# A nanobody against a Planctomycetota tRNA methyltransferase

An arginine on a target loop sits against the side of this nanobody, surrounded by framework and CDR2 side chains. The target is tRNA (adenine(22)-N(1))-methyltransferase from Planctomycetota, possibly a single domain of it. All structures and binding outcomes here are computational predictions, and none comes from an assay.

Target sequence: MPKLDDRLKAVAVQIRSRVHADIGSDHGHLLKALLTSGRIERGIAIEVNQRPCENSRSTLVGLAADVRLADGLAGLSPGEADSLSICGMGGELITRILETHPERVPPDLVLQPNRRPDAVRRWALQAGFHLVDEQLVVGRLRYVVMRYRLDRSSADPAYDAMDHEAALLFGPLLIQRWESQLQGVLLDEYQYLKELQQRTEQSQHRLNVLAKLLRLKGLLD

Starting nanobody: QVQLVESGGGLVQAGGSLRLSCAASGFFSSVSAMGWYRQAPGKQRELVAAITSNGKTDYGDSVKGRFTISRGNAKNTVYLQMNSLSVEDTAVYYCARPIGGFPEDDDPDEYFYWGQGTQVTVSS

The predicted pose of the binder on its target:
Amino acid sequence: MPKLDDRLKAVAVQIRSRVHADIGSDHGHLLKALLTSGRIERGIAIEVNQRPCENSRSTLVGLAADVRLADGLAGLSPGEADSLSICGMGGELITRILETHPERVPPDLVLQPNRRPDAVRRWALQAGFHLVDEQLVVGRLRYVVMRYRLDRSSADPAYDAMDHEAALLFGPLLIQRWESQLQGVLLDEYQYLKELQQRTEQSQHRLNVLAKLLRLKGLLD
Amino acid sequence: QVQLVESGGGLVQAGGSLRLSCAASGFFSSVSAMGWYRQAPGKQRELVAAITSNGKTDYGDSVKGRFTISRGNAKNTVYLQMNSLSVEDTAVYYCARPIGGFPEDDDPDEYFYWGQGTQVTVSS
């Protein structure tokens, strides 16, 4: 995947379809990498602002891509795309985009919230999307890349047999794998939250859920 | 009780060099990163350089090729070598280390431990 940072590389490896839409494409680099690697046959870049739209057009010249100036899913017709990515936005904004035109949401999603990944997970449970993969990307910052597939036939098995709130906050598939990167990220956050002189109701709740998970996993007594 | 202790700031002529250092104390996991940010008067704080525990680096566009971040032997110390300094590099330089977890706010300051900052002043 040429010219992608580690965050977008982690997004790109989750995508293989015929028609893929990318909302908030900004520079079109994700779609370019997907088209040139043969992971997708056609791309649709959707930008709300003119300059990002022109940047994407420049990047995607000569490729099988359509670049649209539109607000989120207003730029996509129902059934037009097989898969959709939304990256580099807050989790609440991602869910608002998906909720505005729910009939236009493709059956396969790759979502990368910059914050509030729990908001995306709550949305997916309500909307009937199963979490089929999660990847933690750790660099200067920390990101979660989430792959979803529409499946209304059953409850999401990713959440089976675990503390529901911990799964929403920290990632059910990440918790299941329990790899050293997640362990380190959670221990660092536990130390920070424990050392706060005053906690909000929200941060105290987060500390309580985190401490319970860490004890269950044997990293706290 | 994570603490970040900075040193090496000061006054330097344009075209000159400075080396900043930062020592972190307190326990952190091996996946932690460290970095340098700067804030000039009236401007937002911006990335200067960051280095992960496995040695990957990231630089702000305005300092690429002129600044180098490195780790000391005990991976809780980082250095910033600043070469070819110009007046535009005048700022307070902050050492930073991520807190951990996933971001809950858009404000990046809530996701880092910050040092007190050290002034770098580049005279013409």
């Amino acid at each position: 995947m040429p010219k992608l940072d580690d965050r977008l590389k982690a997004v790109a490896v989750q995508i293989r379809s015929r028609v893929h839409a990318d909302i908030g494409s900004d520079h079109g680099h994700l779609l370019k990498a997907l088209l040139t690697s043969g992971r997708i046959e056609r791309g649709i870049a959707i930008e709300v602002n003119q300059r990002p739209c022109e940047n994407s057009r420049s990047t995607l010249v000569g490729l099988a891509a359509d670049v649209r100036l539109a607000d989120g899913l207003a730029g996509l017709s129902p059934g037009e795309a097989d898969s959709l990515s939304i990256c580099g936005m807050g989790g609440e904004l991602i869910t608002r985009i998906l909720e505005t035109h729910p009939e236009r949401v493709p059956p396969d999603l790759v979502l990368q919230p910059n914050r509030r990944p729990d908001a995306v997970r709550r949305w997916a449970l309500q909307a009937g999307f199963h979490l089929v993969d999660e990847q933690l990307v750790v660099g200067r910052l920390r990101y979660v890349v989430m792959r979803y597939r529409l499946d209304r036939s059953s409850a999401d098995p990713a959440y089976d047999a675990m503390d529901h709130e911990a799964a929403l906050l920290f990632g059910p598939l990440l918790i299941q794998r329990w790899e050293s990167q997640l362990q380190g990220v959670l221990l660092d956050e536990y130390q920070y939250l424990k050392e706060l002189q005053q906690r909000t109701e929200q941060s105290q709740h987060r500390l309580n859920v985190l401490a319970k998970l860490l004890r269950l996993k044997g990293l706290l007594d | 009780q994570v603490q970040l202790v900075e040193s090496g700031g000061g006054l330097v002529q344009a075209g000159g060099s400075l080396r900043l250092s930062c020592a972190a104390s307190g326990f952190f996991s091996s996946v932690s990163a460290m970095g340098w940010y700067r804030q000039a008067p009236g401007k937002q704080r911006e990335l200067v350089a960051a280095i992960t525990s496995n040695g990957k680096t990231d630089y702000g566009d305005s300092v690429k090729g002129r600044f180098t971040i490195s780790r000391g032997n005990a991976k809780n110390t980082v250095y910033l070598q600043m070469n070819s300094l110009s007046v535009e590099d005048t700022a307070v330089y902050y050492c930073a280390r991520p807190i951990g977890g996933f971001p809950e706010d858009d404000d990046p300051d809530e996701y880092f431990y910050w040092g007190q900052g050290t002034q770098v002043t580049v005279s013409s």

Numbering runs sequentially along each chain, without an antibody scheme, and residues belong to the binder unless marked as the target's. The arginine is target R140, which lies against L47 and A50, hydrogen-bonds to Y37 and pairs with D58. CDR1 and CDR3 reach a target helix that includes D188, E189, Y192 and E195. Each variant is built on the running best, initially the starting nanobody, and compared with it.

## CDR3 around target Y192 and P117

Here's what Y113S does to this binder: it lowers predicted affinity. Y113, at the end of CDR3, rests against target Y192, and with serine there the complex has no reliable modelled pose. A small hydroxyl side chain probably cannot replace the packing of a ring.

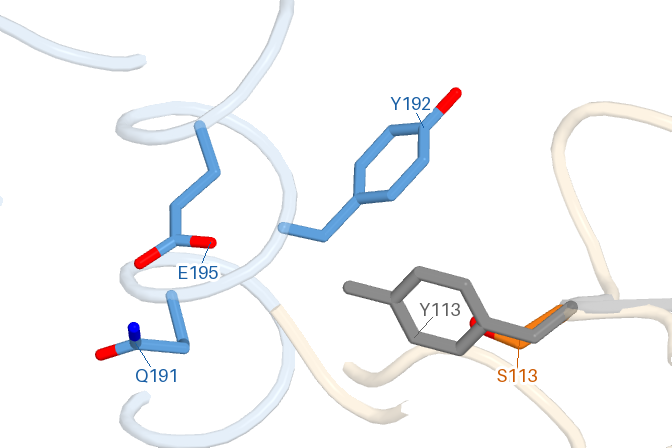
Y113S near target Q191, Y192 and E195, with the old side chain gray, the new one orange and target residues blue. Each close-up shows one of several predicted models, with close polar atoms joined by dashes; the text goes by what most predictions agree on, which may be fewer bonds.

There is reason to expect that A50T+K56N+I99K+Y113E makes binding far weaker. In the running best, CDR2's A50 touches target R140 and K56 pairs with target D6, while I99 and Y113 both meet target Y192. The variant cannot be placed with confidence. Removing a salt bridge and putting charges beside a ring could both hurt, but their effects are not separated.

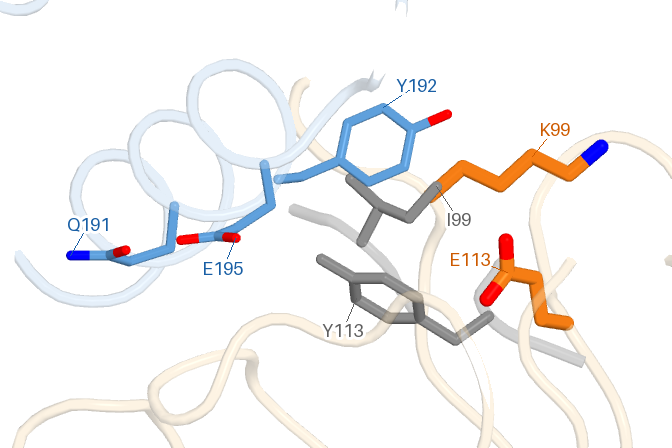
I99K and Y113E beside target Q191, Y192 and E195.

Next is F102V+Y113E. Predicted verdict: a large loss. These mutations remove the CDR3 rings that cover target P117 and V144 on one side and target Y192 on the other. No dependable pose remains, perhaps because both patches lose their packing at once.

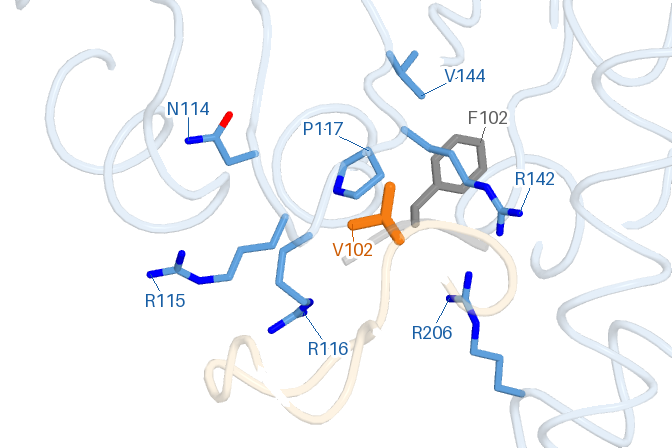
F102V among target R115, P117, R142 and V144.

## The target's R115 loop and acidic helix

D105G makes predicted binding stronger and becomes the running best. This CDR3 position only grazes target R115 before and after. Nearby, E104 shifts its packing from target R206 to target Q202, and P103 leaves target R115. Glycine may let the loop settle differently, though the direct contacts do not explain the gain.

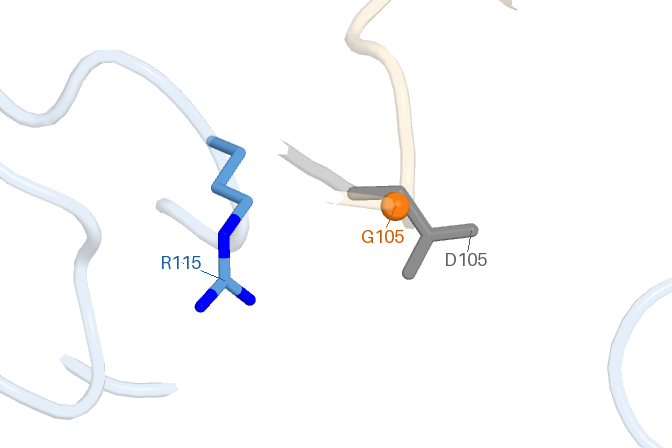
D105G next to target R115.

The binder carrying S29T+I99A is predicted to outperform the running best, and both mutations carry forward. In CDR1, T29 lies against target G184 and D188 but gives up serine's hydrogen bonds to them. In CDR3, A99 still touches target Y192 and adds a backbone hydrogen bond with target E189, while the V31 backbone gains one to target R142. The smaller alanine may let the main chain approach more closely, but neither mutation is tested alone.

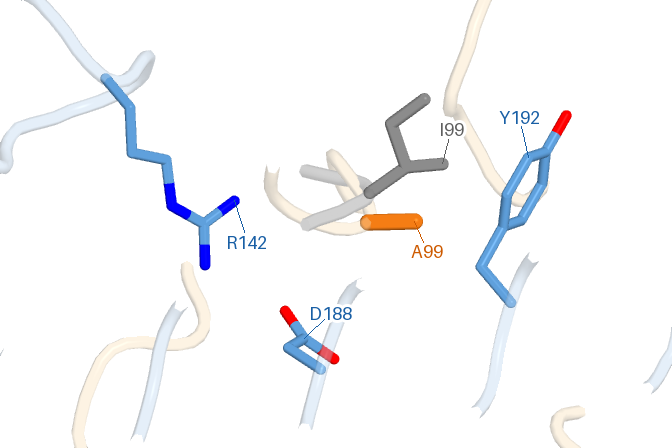
I99A with target R142, D188 and Y192.

## Aromatic contacts along the target helix and strands

Flag on F27V+A99G+P103E+Y111R: a predicted affinity loss. CDR1 gives up the contact of F27 with target L187 and Q191. Positions 99 and 103 lose backbone hydrogen bonds with target E189 and R116, respectively. R111 stays against target Y192 and forms a salt bridge with target E189, but lacks the tyrosine's hydrogen bond to target R206. The new charge pair apparently cannot cover these combined losses.

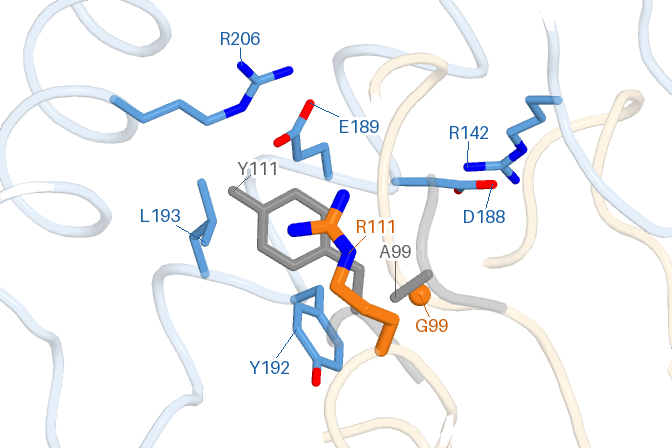
Y111R and A99G near target E189, Y192 and R206.

Here's what G100E+F102I does: it sharply lowers predicted affinity. G100 sits close to target D188 and E189, where a glutamate could be crowded and repelled. F102 spreads over target P117, R142, Y143 and V144, a surface that branched isoleucine may fit poorly. With no trustworthy pose for the variant, both explanations remain inferences.

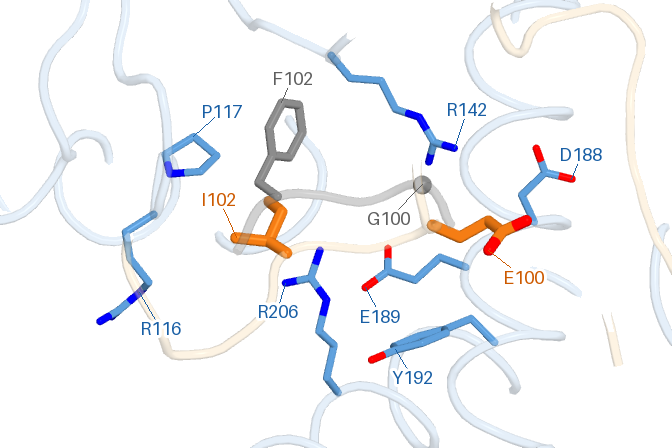
F102I and G100E near target P117, R142, D188 and E189.

Much weaker binding is expected from F27I+A50R+R97T+Y111F. The set removes the salt bridge from CDR3's R97 to target D188, the F27 ring, and the Y111 hydroxyl that can bond to target R206. It also puts a positive charge where A50 meets target R140. The model finds no convincing arrangement, and any of these changes could contribute.

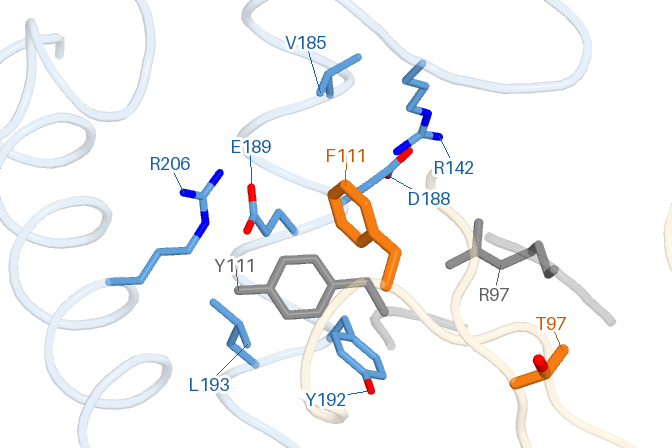
Y111F and R97T near target D188, E189, Y192 and R206.

For F102Y+G105R+Y111F+F112Y, the computed verdict is a large loss. Contacts loosen throughout CDR3: Y102 only skims target V144, R105 loses glycine's backbone hydrogen bond to target R115, and Y112 barely reaches target L141. F111 still meets target Y192, but without the hydrogen bonds that Y111 makes. No single mutation can be blamed.

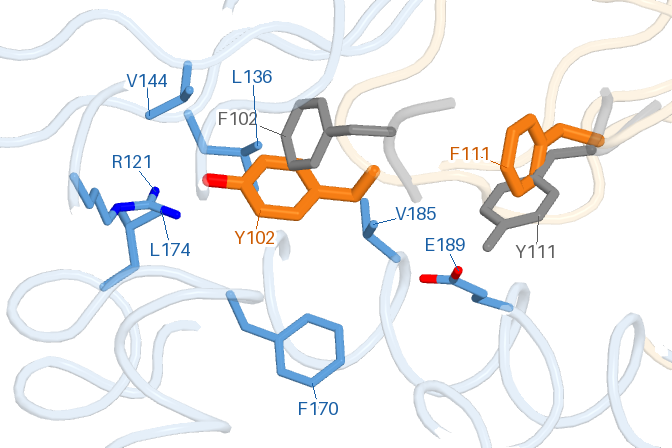
F102Y and Y111F with target L136, V144, F170 and E189.

F102E makes predicted binding far weaker. The ring that covers target P117, R142, Y143 and V144 gives way to a carboxylate, and no reliable pose results. Although an arginine is nearby, this patch seems to need nonpolar bulk, and burying a charge there would cost it its hydration.

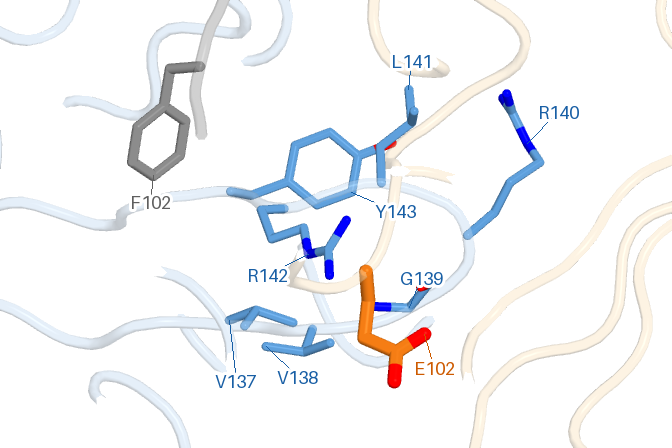
F102E laid onto the earlier design's pose, with target V138, R140, R142 and Y143.

With Y111A, the binder falls short of the running best in predicted binding. Alanine still touches target Y192, but the packing against target E189 and the hydrogen bonds to target Y192 and R206 disappear. This isolated mutation suggests that tyrosine's reach across these residues matters.

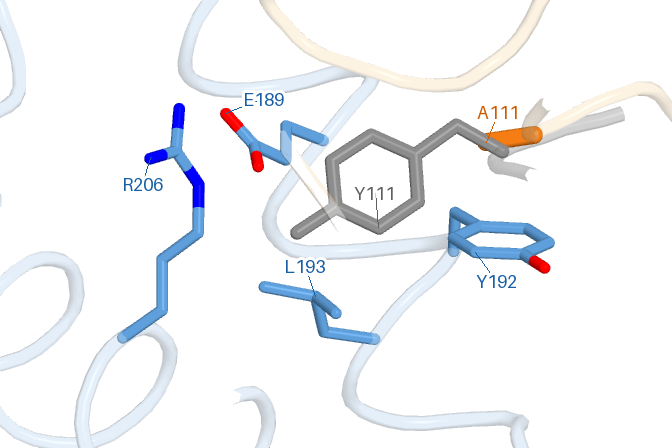
Y111A facing target E189, Y192, L193 and R206.

## The CDR2 edge and the CDR3 face

Flag on N54S: probably no effect on predicted affinity. Neither side chain at this CDR2 position holds a lasting contact with the target. T29 and S32 pick up hydrogen bonds to target D188 without evident benefit, and the running best keeps N54.

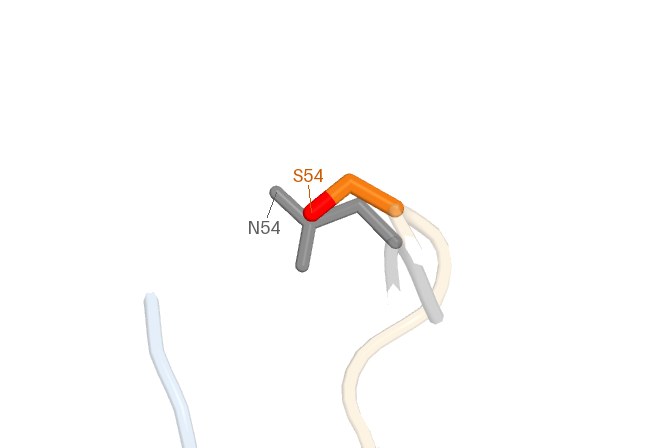
N54S, with no target residue close enough to draw.

Here's what S32G+P98V+G101L+F102Y does: it leaves predicted affinity about the same. L101 gains packing against target V185 and a backbone hydrogen bond to target E189, while Y102 covers target P117, V144 and F170. V98 meets target L141 and R142, and CDR1 position 32 stays peripheral. Lost contacts, between V31 and target G184 and between E104 and target R116 and Q202, may offset the additions. The set is not carried forward.

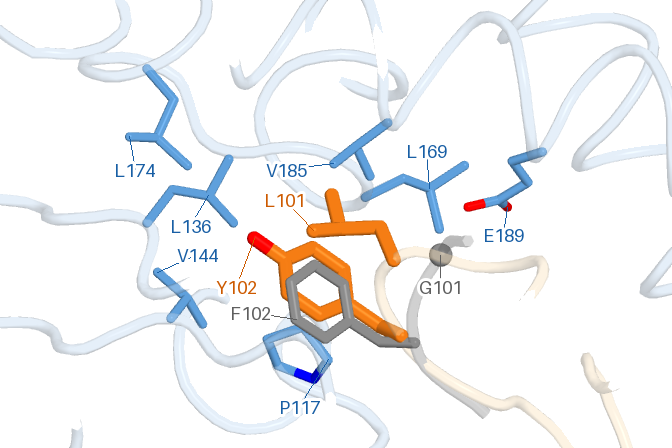
F102Y and G101L among target P117, V144, V185 and E189.

There is reason to expect far weaker binding with Y113R. Arginine still lies against target Y192 but loses tyrosine's hydrogen bonds to that residue's backbone and to target E195. R97 also ends up near the like charge of target R142. Contact alone seems insufficient at position 113, where a rigid ring may be needed to position the hydrogen-bonding group.

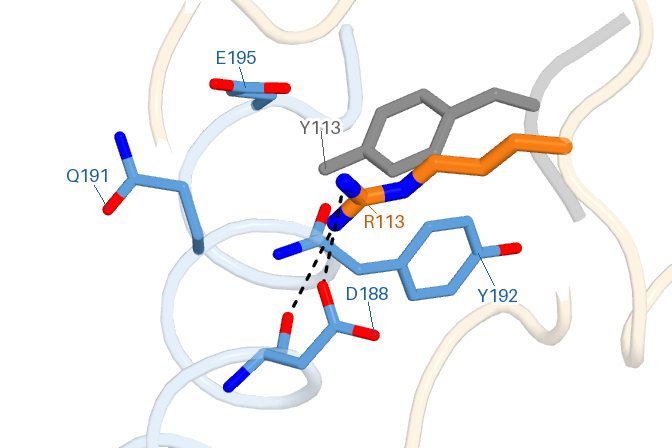
Y113R beside target Q191, Y192 and E195.

Next is T52D+G101L+F102Y+P103G. Predicted verdict: a gain, and a new running best. L101 now occupies the nonpolar patch of target V144, F170 and V185, with its backbone bonded to target E189. Y102 retains only glancing contacts, and G103 makes a backbone hydrogen bond with target N114 in place of proline's with target R116. In CDR2, D52 touches target G139 as threonine does.

Leucine appears to take over the packing role of position 102. G101L+F102Y also occurs in a neutral variant, so context matters. Flexibility at G103 may permit the rearrangement, though no variant isolates it.

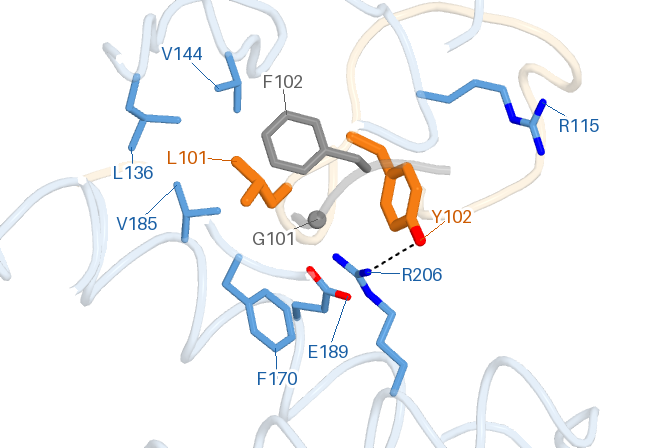
F102Y and G101L with target R115, V144, F170, V185 and E189.

## CDR1 at the helix, CDR2 at the arginine loop

T29S+D52G makes little difference to predicted binding and is not kept. S29 and S32 gain hydrogen bonds to target D188, while G52 loses touch with target G139 and V31 loses its contacts with target V138 and R142. These changes may cancel, or each may be worth little.

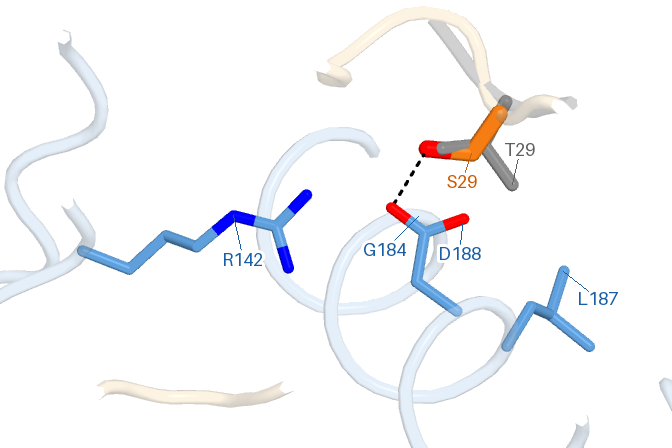
T29S near target G184, L187 and D188.

The variant carrying T29Y+A50Q is predicted to bind less well than the running best. Both new side chains add contacts: Y29 reaches target L187 and D188, and Q50 hydrogen-bonds to target R140. However, F27 leaves target L187, V31 leaves target V138 and R142, and D52 and R97 approach the like charges of target D6 and R142, respectively. The extra bulk may displace well-fitted neighbours.

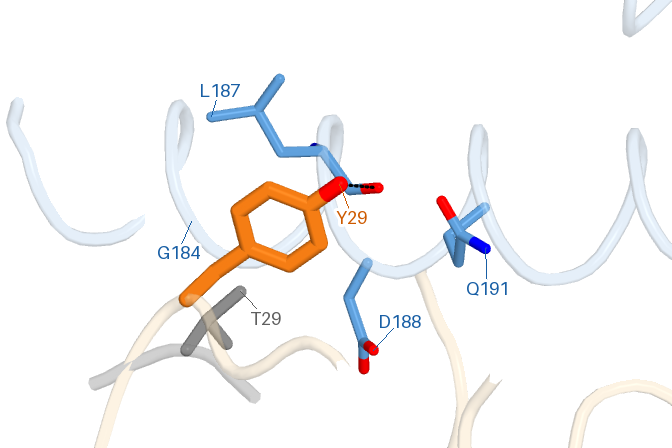
T29Y beside target G184, L187, D188 and Q191.

## The whole interface

The best design overall carries S29T+T52D+I99A+G101L+F102Y+P103G+D105G. It ranks far above the start in predicted binding, and its modelled interface is moderately confident.

Final sequence: QVQLVESGGGLVQAGGSLRLSCAASGFFTSVSAMGWYRQAPGKQRELVAAIDSNGKTDYGDSVKGRFTISRGNAKNTVYLQMNSLSVEDTAVYYCARPAGLYGEGDDPDEYFYWGQGTQVTVSS

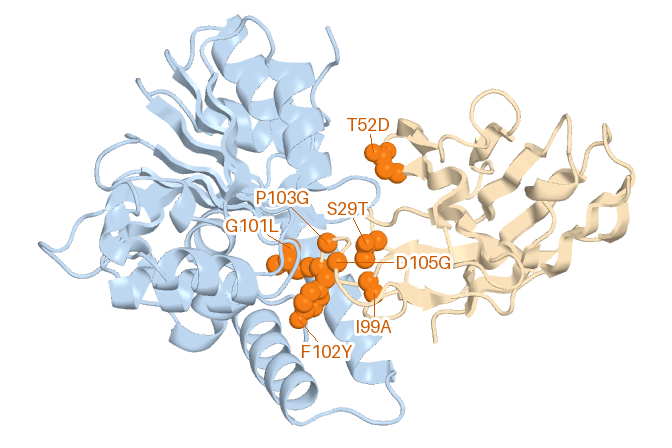
The final complex, with the target pale blue, the binder pale orange and side chains that differ from the start as orange spheres.

Around target Y192, the predictions favor tyrosines at binder positions 111 and 113, which combine ring packing with hydrogen bonding. Near target V144, they favor a substantial nonpolar side chain, either F102 or, in the rearranged loop, L101. Single mutations support the importance of Y111, Y113 and F102. Small residues suit other parts of CDR3: glycine at 105 helps on its own, while A99 and G103 appear in improved combinations.

The best model also retains F27 against the target helix, F112 against target L141, and salt bridges from R97, K56 and D58 to target D188, D6 and R140, respectively. Y37, L47 and a small A50 complete the site for target R140. None of these is tested alone.

The predictions argue against replacing the tyrosines at 111 and 113 or putting a negative charge at 102. Less directly, they disfavor enlarging position 50 or removing the ring at 27. Added hydrogen bonds from CDR1 to target D188 bring no clear benefit, so the favored designs preserve the aromatic and nonpolar contacts of CDR3 first.